# Minibinder swaps against a Trichuris CS domain-containing protein

The target was a CS domain-containing protein from Trichuris.

Target sequence: MSSVANNFSFPVCTTPWGFWWQTVGEVNIEIDIPKPVKASQIAAKILPGKIAFSVDGEVLLEGELFAPVHAEESVWTLEKGTMLRIMLSKASNSRSKGWSSLFADGSYAPDALTYDKMEKSLVLERFQVDNPAMDFSDAELSGNYHDGGPDLPS

Starting binder: SAKDLIKAFNWYLENKDKLTEKERDTLVAAMWQKLVKPLGLTPKEGLKASEEEVRRRLKELGVSEEDIEKVIEQFKYLQEEFAKVIEKEANQ

Folding the sequences together gives this model.
Amino acid sequence: MSSVANNFSFPVCTTPWGFWWQTVGEVNIEIDIPKPVKASQIAAKILPGKIAFSVDGEVLLEGELFAPVHAEESVWTLEKGTMLRIMLSKASNSRSKGWSSLFADGSYAPDALTYDKMEKSLVLERFQVDNPAMDFSDAELSGNYHDGGPDLPS
Amino acid sequence: SAKDLIKAFNWYLENKDKLTEKERDTLVAAMWQKLVKPLGLTPKEGLKASEEEVRRRLKELGVSEEDIEKVIEQFKYLQEEFAKVIEKEANQ
């Protein structure tokens, strides 16, 4: 399994076909294919504003992207014939908010809690870049912050 | 290390005016966790810890006297700020 960056645990948005997550510079998509296929059976299109993936003419995932990507730096792979992985290289990695949905029409939007965690994860990723000596990847993004319950064995 | 945390905190202080409230709260929580975990405290236990207790624990970890004073300064600042973060999250 490839790590996308910095050993951070990135919140994922679960979908009917798999899940996606994001970093400051990338959007990562995993699509589960129930029956094993060969890469030659996949029709793949990655454009700056759109993606379209199908297997033998049947659509796996298609839509207008939330924001532009660098198509030439974006890639896909097929693992064991059953897991299609797509990495989209974000065209802008500014301090703007992360993608609030996968597609521009709002499709595959994470719920509010997951999106909040995604935004916080992006904040920490940027902070880590500016402070490389500290490892913030294990920081709790929200929640109980370990409410002072009994200490666990280390 | 203590020195790495001190450096990250100084960066934060120098840059916090360029950050949104949500960004500041996120970084405060992250730095607070990195400060208290080596002391054997959870983030919320740290809100109840005295300066004297924290100073004692830092000495036990072998932190230099110079760095202890800097970390105590950070502790006071972050303790107050993290309490605000917790209060805001409880009201959401």

Every structure and binding outcome here was computed, and none was measured.

## Trial 1: L19A/L27F

Binder Leu19, in a loop, grazed target Arg95, while Leu27 in helix 2 lay against target Val123 and Phe127. Predicted affinity was lower after the swaps, so the starting design remained the running best. Ala19 made no lasting contact, and Phe27 kept both partners. The ring may have fitted less well than leucine, though the contacts did not show why.

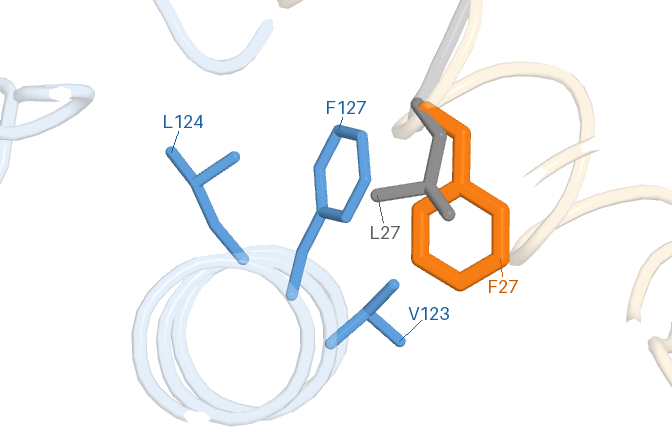
L27F beside target Val123, Leu124 and Phe127, with the old side chain gray, the new one orange and target residues blue. Dashes in these pictures mark polar contacts in a single prediction; the text counts only contacts that most of the models share.

## Trial 2: K37R/E89Q

Binder Lys37 formed a salt bridge with target Asp138. Glu89, in helix 5, bridged to target Lys120 and both touched and hydrogen-bonded to Tyr145. Predicted binding was essentially unchanged, and neither swap was kept. Arg37 preserved its bridge, while Gln89 only brushed the target, suggesting that the glutamate's polar bonds were dispensable here.

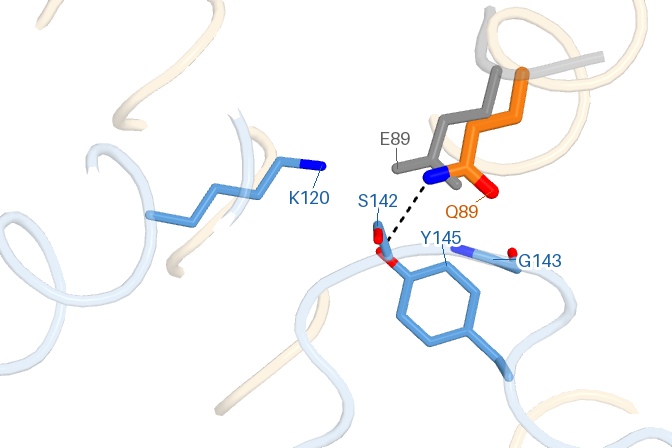
E89Q with target Lys120, Ser142, Gly143 and Tyr145.

## Trial 3: D4Y/K7L

In binder helix 1, Asp4 rested on target Ala133 and Met134, and Lys7 skimmed Asn131. The pair brought a predicted gain and became the running best. Tyr4 and Leu7 kept those neighbors. Binder Ala8 gained target Phe136, while Ala30 lost it and Leu5 loosened from Met134. An aromatic ring plausibly suited the nonpolar patch better than a carboxylate, but neither swap was tested alone.

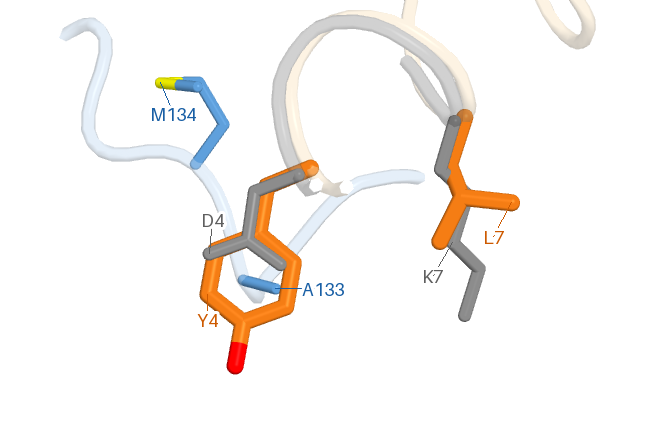
D4Y/K7L with target Ala133 and Met134.

## Trial 4: P43F/E89S

Binder Pro43, in helix 3, and Glu89 both touched target Tyr145, the latter with a hydrogen bond. Predicted binding was reduced. Phe43 retained Tyr145 and reached Gly149, but Ser89 lost steady contact, and binder Lys44 lost its salt bridge to target Asp147. Serine may have been too short, or the new ring may have disturbed the target loop.

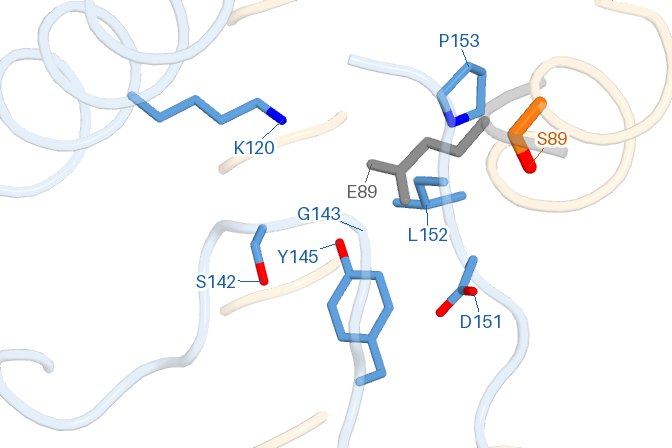
E89S with target Lys120, Tyr145 and nearby residues.

## Trial 5: E23L/T42P

Binder Glu23, in helix 2, paired with target Arg95 and touched Val123; loop residue Thr42 grazed target His146, Asp147 and Gly148. A large predicted loss followed. The variant could not be placed reliably on the target. Leucine could not form the salt bridge, and proline may have distorted the binder loop.

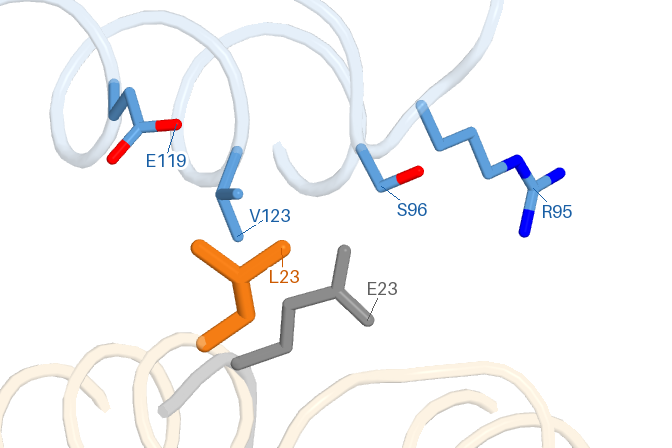
E23L with target Arg95, Ser96, Glu119 and Val123.

## Trial 6: L27R/P43M

Binder Leu27 sat against target Val123 and Phe127, and Pro43 against Tyr145. Predicted affinity was far lower, with no dependable model of the complex. A charge on that hydrophobic surface was a likely cost, although replacing the proline may also have mattered.

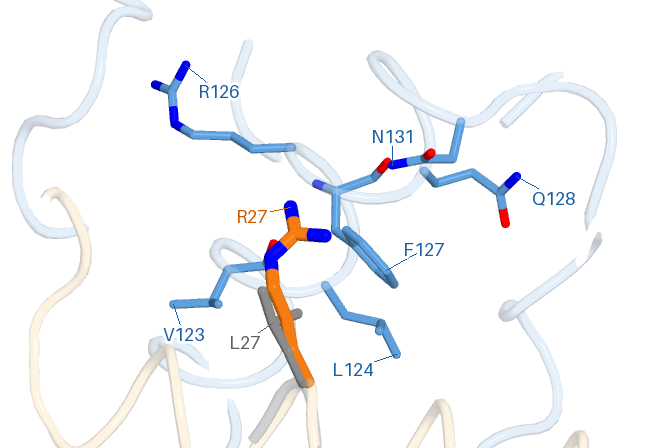
L27R laid onto the earlier design's pose, with target Val123, Phe127 and their neighbors.

## Trial 7: L27K/P43E

The same two binder residues, facing target Val123, Phe127 and Tyr145, were exchanged for lysine and glutamate. Predicted binding was sharply reduced, and the binding position was again uncertain. Both swaps put charges where nonpolar side chains had been, probably making those sites costly to bury.

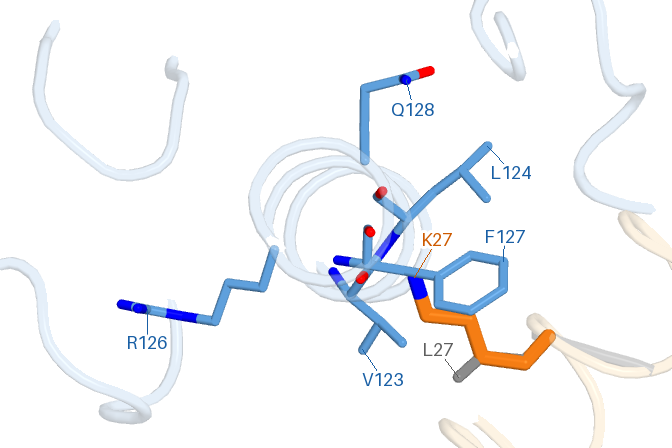
L27K laid onto the earlier design's pose, with target Val123, Phe127 and their neighbors.

## Trial 8: A8Y/A30V

Binder Ala8, in helix 1, met target Asn131 and Phe136. Ala30, in helix 2, lightly touched Leu124, Phe136 and Ala139. The predicted loss was large, and no trustworthy arrangement emerged. Enlarging two small residues near target Phe136 may have overcrowded the interface.

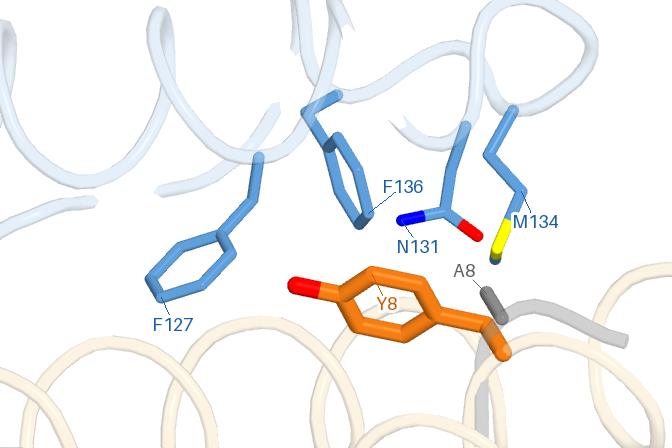
A8Y with target Phe127, Asn131, Met134 and Phe136.

## Trial 9: L5I/A8Q

Binder Leu5 brushed target Met134, and Ala8 touched Asn131 and Phe136. Predicted affinity came out lower. Ile5 had no stable partner, while Gln8 traded Asn131 for Met134. Binder Tyr4 lost target Met134 and Trp11 lost Asp130, suggesting that the longer glutamine had nudged helix 1.

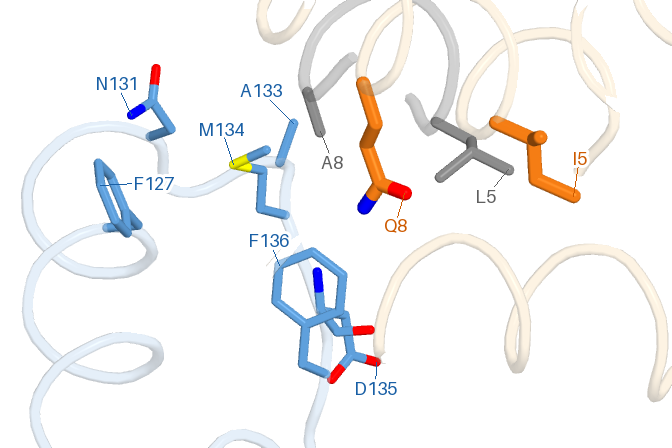
L5I/A8Q with target Asn131, Met134, Phe136 and nearby residues.

## Trial 10: K34R/K44E

Binder Lys34, in helix 2, touched target Phe136, hydrogen-bonded to the Asp135 backbone and bridged to Asp138. Lys44, in helix 3, bridged to Asp147. The swaps reduced predicted binding. Arg34 kept the backbone bond and added packing, and Glu44 formed a backbone bond with target Tyr145. Both salt bridges disappeared, however, which probably mattered on this acidic stretch.

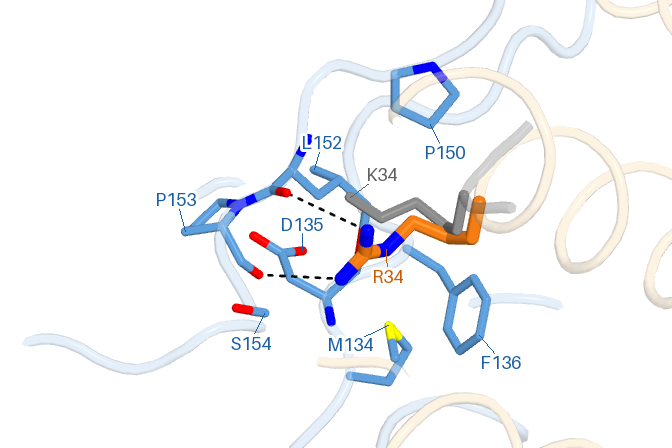
K34R with target Met134, Asp135, Phe136 and residues near the target's C-terminus.

## Trial 11: L19Y/K22Y

Binder Leu19 lay at the edge of target Arg95. Lys22, in helix 2, formed salt bridges with target Asp116 and Glu119 and touched Lys120. Predicted affinity was higher, making this the running best.

Tyr22 lay along all three residues and hydrogen-bonded to both the side chain and backbone of Asp116, while Tyr19 only grazed target Phe127. Binder Tyr12 also gained Phe127, though Met31 lost it. Combining ring packing with polar bonds made Tyr22 the likelier contributor, but it was not isolated.

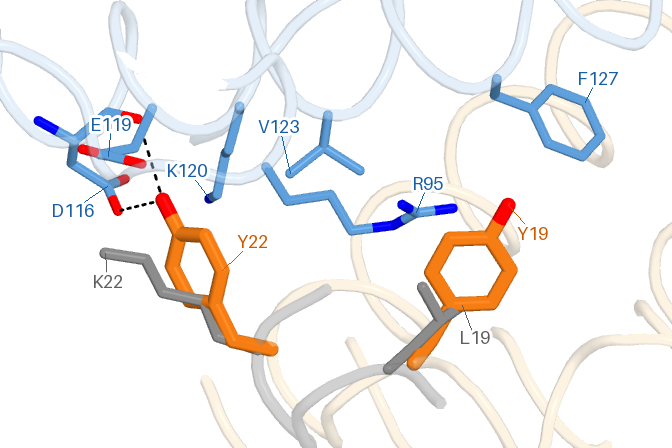
L19Y/K22Y with target Asp116, Glu119, Lys120, Phe127 and nearby residues.

## Trial 12: A8L/Y22Q

Binder Ala8 now touched target Phe127 and Asn131, and Tyr22 held Asp116, Glu119 and Lys120. This pair produced a large predicted loss. Leu8 added target Met134 and Phe136, but Gln22 made no persistent contact. Losing the tyrosine's interactions was a plausible cause, and leucine's wider reach may also have meant crowding.

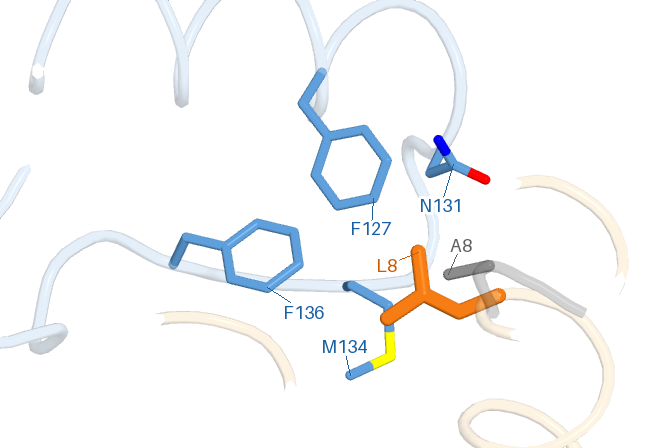
A8L with target Phe127, Asn131, Met134 and Phe136.

## Trial 13: Y4R/F82M

Binder Tyr4 covered target Ala133 and Met134, while Phe82, in helix 5, rested on Tyr145. With both rings replaced, predicted affinity was lower. Arg4 kept only Ala133, and Met82 scarcely reached Tyr145, which also lost its contact with binder Pro43 and its hydrogen bond to Glu89. Flexible chains seemingly covered these surfaces less well.

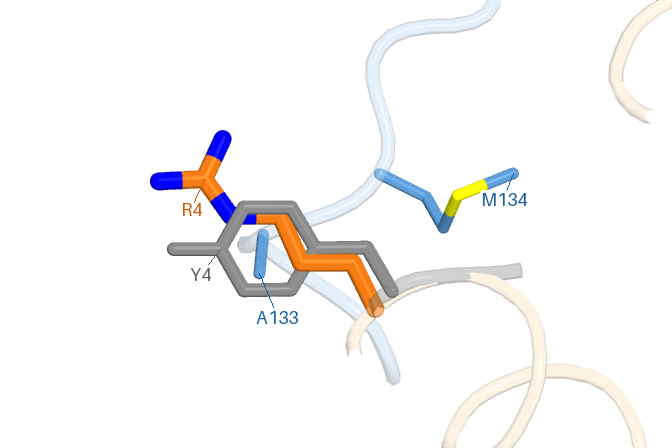
Y4R with target Ala133 and Met134.

## Trial 14: L27F/M31N

In binder helix 2, Leu27 contacted target Val123 and Phe127, and Met31 contacted Phe136. Predicted binding was greatly reduced. The binder shifted: Phe27 left Val123 for Met134 and Phe136 while keeping Phe127, Asn31 only skimmed Phe136, and binder Leu5 and Ala8 lost contacts. A bulky ring beside a new polar residue probably upset the hydrophobic fit.

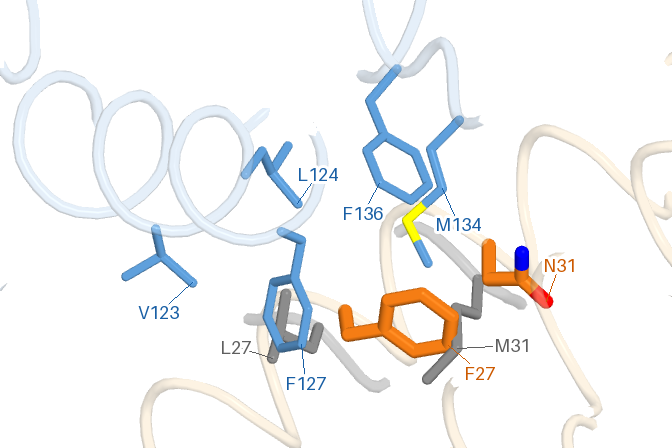
L27F/M31N with target Val123, Leu124, Phe127, Met134 and Phe136.

## Trial 15: L39E/R56Y

Neither binder Leu39, in helix 2, nor Arg56, in helix 4, had regular contact with the target. Predicted affinity was much lower, and the complex could not be modelled with confidence. Interface contacts offered no explanation; replacing leucine with a charge may have destabilized the binder's own fold.

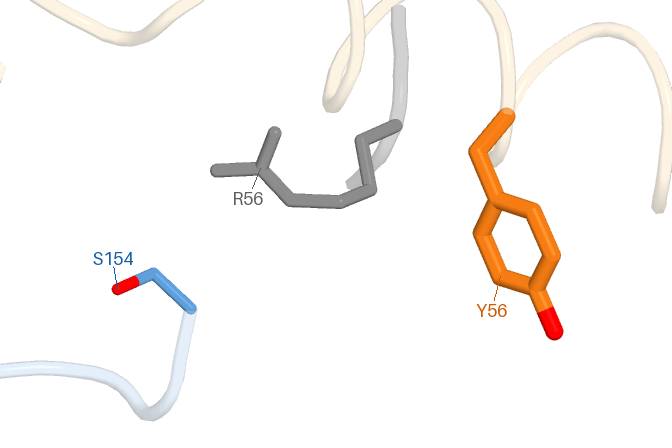
R56Y laid onto the earlier design's pose, with target Ser154.

## Trial 16: P38K/A90E

Binder Pro38, in helix 2, and Ala90, in helix 5, also lacked steady target partners. Predicted binding improved, and the variant became the running best. Neither new residue engaged the target, although binder Gln33 gained target Tyr145. The effect was presumably indirect, perhaps because removing proline relaxed helix 2.

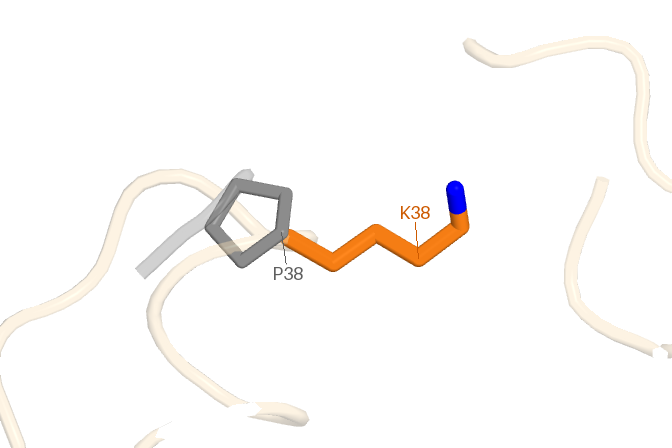
P38K, with no target residue close enough to be drawn.

## Trial 17: Y22F/Q33L

Binder Tyr22 hydrogen-bonded to target Asp116 and touched Glu119 and Lys120. Gln33, in helix 2, bonded to the target's Glu140 backbone and lay against Ala139, Glu140 and Tyr145. The result was a large predicted loss. Phe22 lost Asp116, Leu33 touched only Pro150, and binder Pro43 and Ile86 left Tyr145. Both swaps removed hydrogen-bonding groups, which probably had helped position the binder.

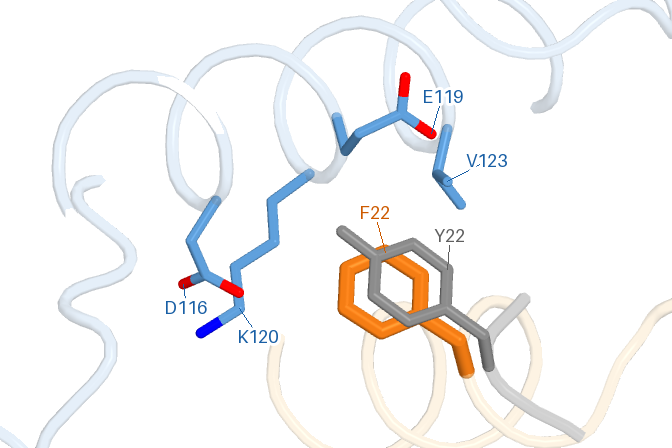
Y22F with target Asp116, Glu119, Lys120 and Val123.

## The final design

The overall best came from trial 16 and carried D4Y/K7L/L19Y/K22Y/P38K/A90E. Its interface was modelled confidently, and its predicted affinity was far higher than the starting design's.

Final binder: SAKYLILAFNWYLENKDKYTEYERDTLVAAMWQKLVKKLGLTPKEGLKASEEEVRRRLKELGVSEEDIEKVIEQFKYLQEEFAKVIEKEENQ

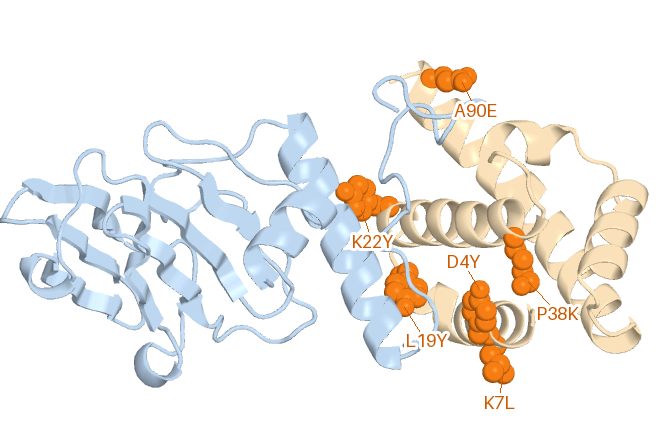
The final complex, with the target pale blue, the binder pale orange and side chains that differ from the start as orange spheres.

## What the target wants

The predictions favored a close nonpolar fit over target Val123, Leu124, Phe127, Met134 and Phe136. The binder supplied it with Leu27, Thr26, small alanines at 8 and 30, and aromatic Tyr4, Trp11 and Tyr12. Target Tyr145 was best accommodated by binder Pro43, Phe82 and Ile86, with Ala29, Gln33 and Glu89 alongside.

Around these patches, the favored binder residues were polar: Tyr22 bonding to target Asp116, Gln33 to the Glu140 backbone, and Glu23 near Arg95. Lysines at binder positions 34, 37 and 44 faced target Asp138 and Asp147, and arginine appeared tolerable at 37.

The predictions disfavored charge or extra bulk at binder position 27, larger residues at 8, replacement of Pro43, and loss of hydrogen bonding at 22 and 33. Positions away from the interface mattered in both directions. Because every trial paired two swaps, each single-position preference remained an inference.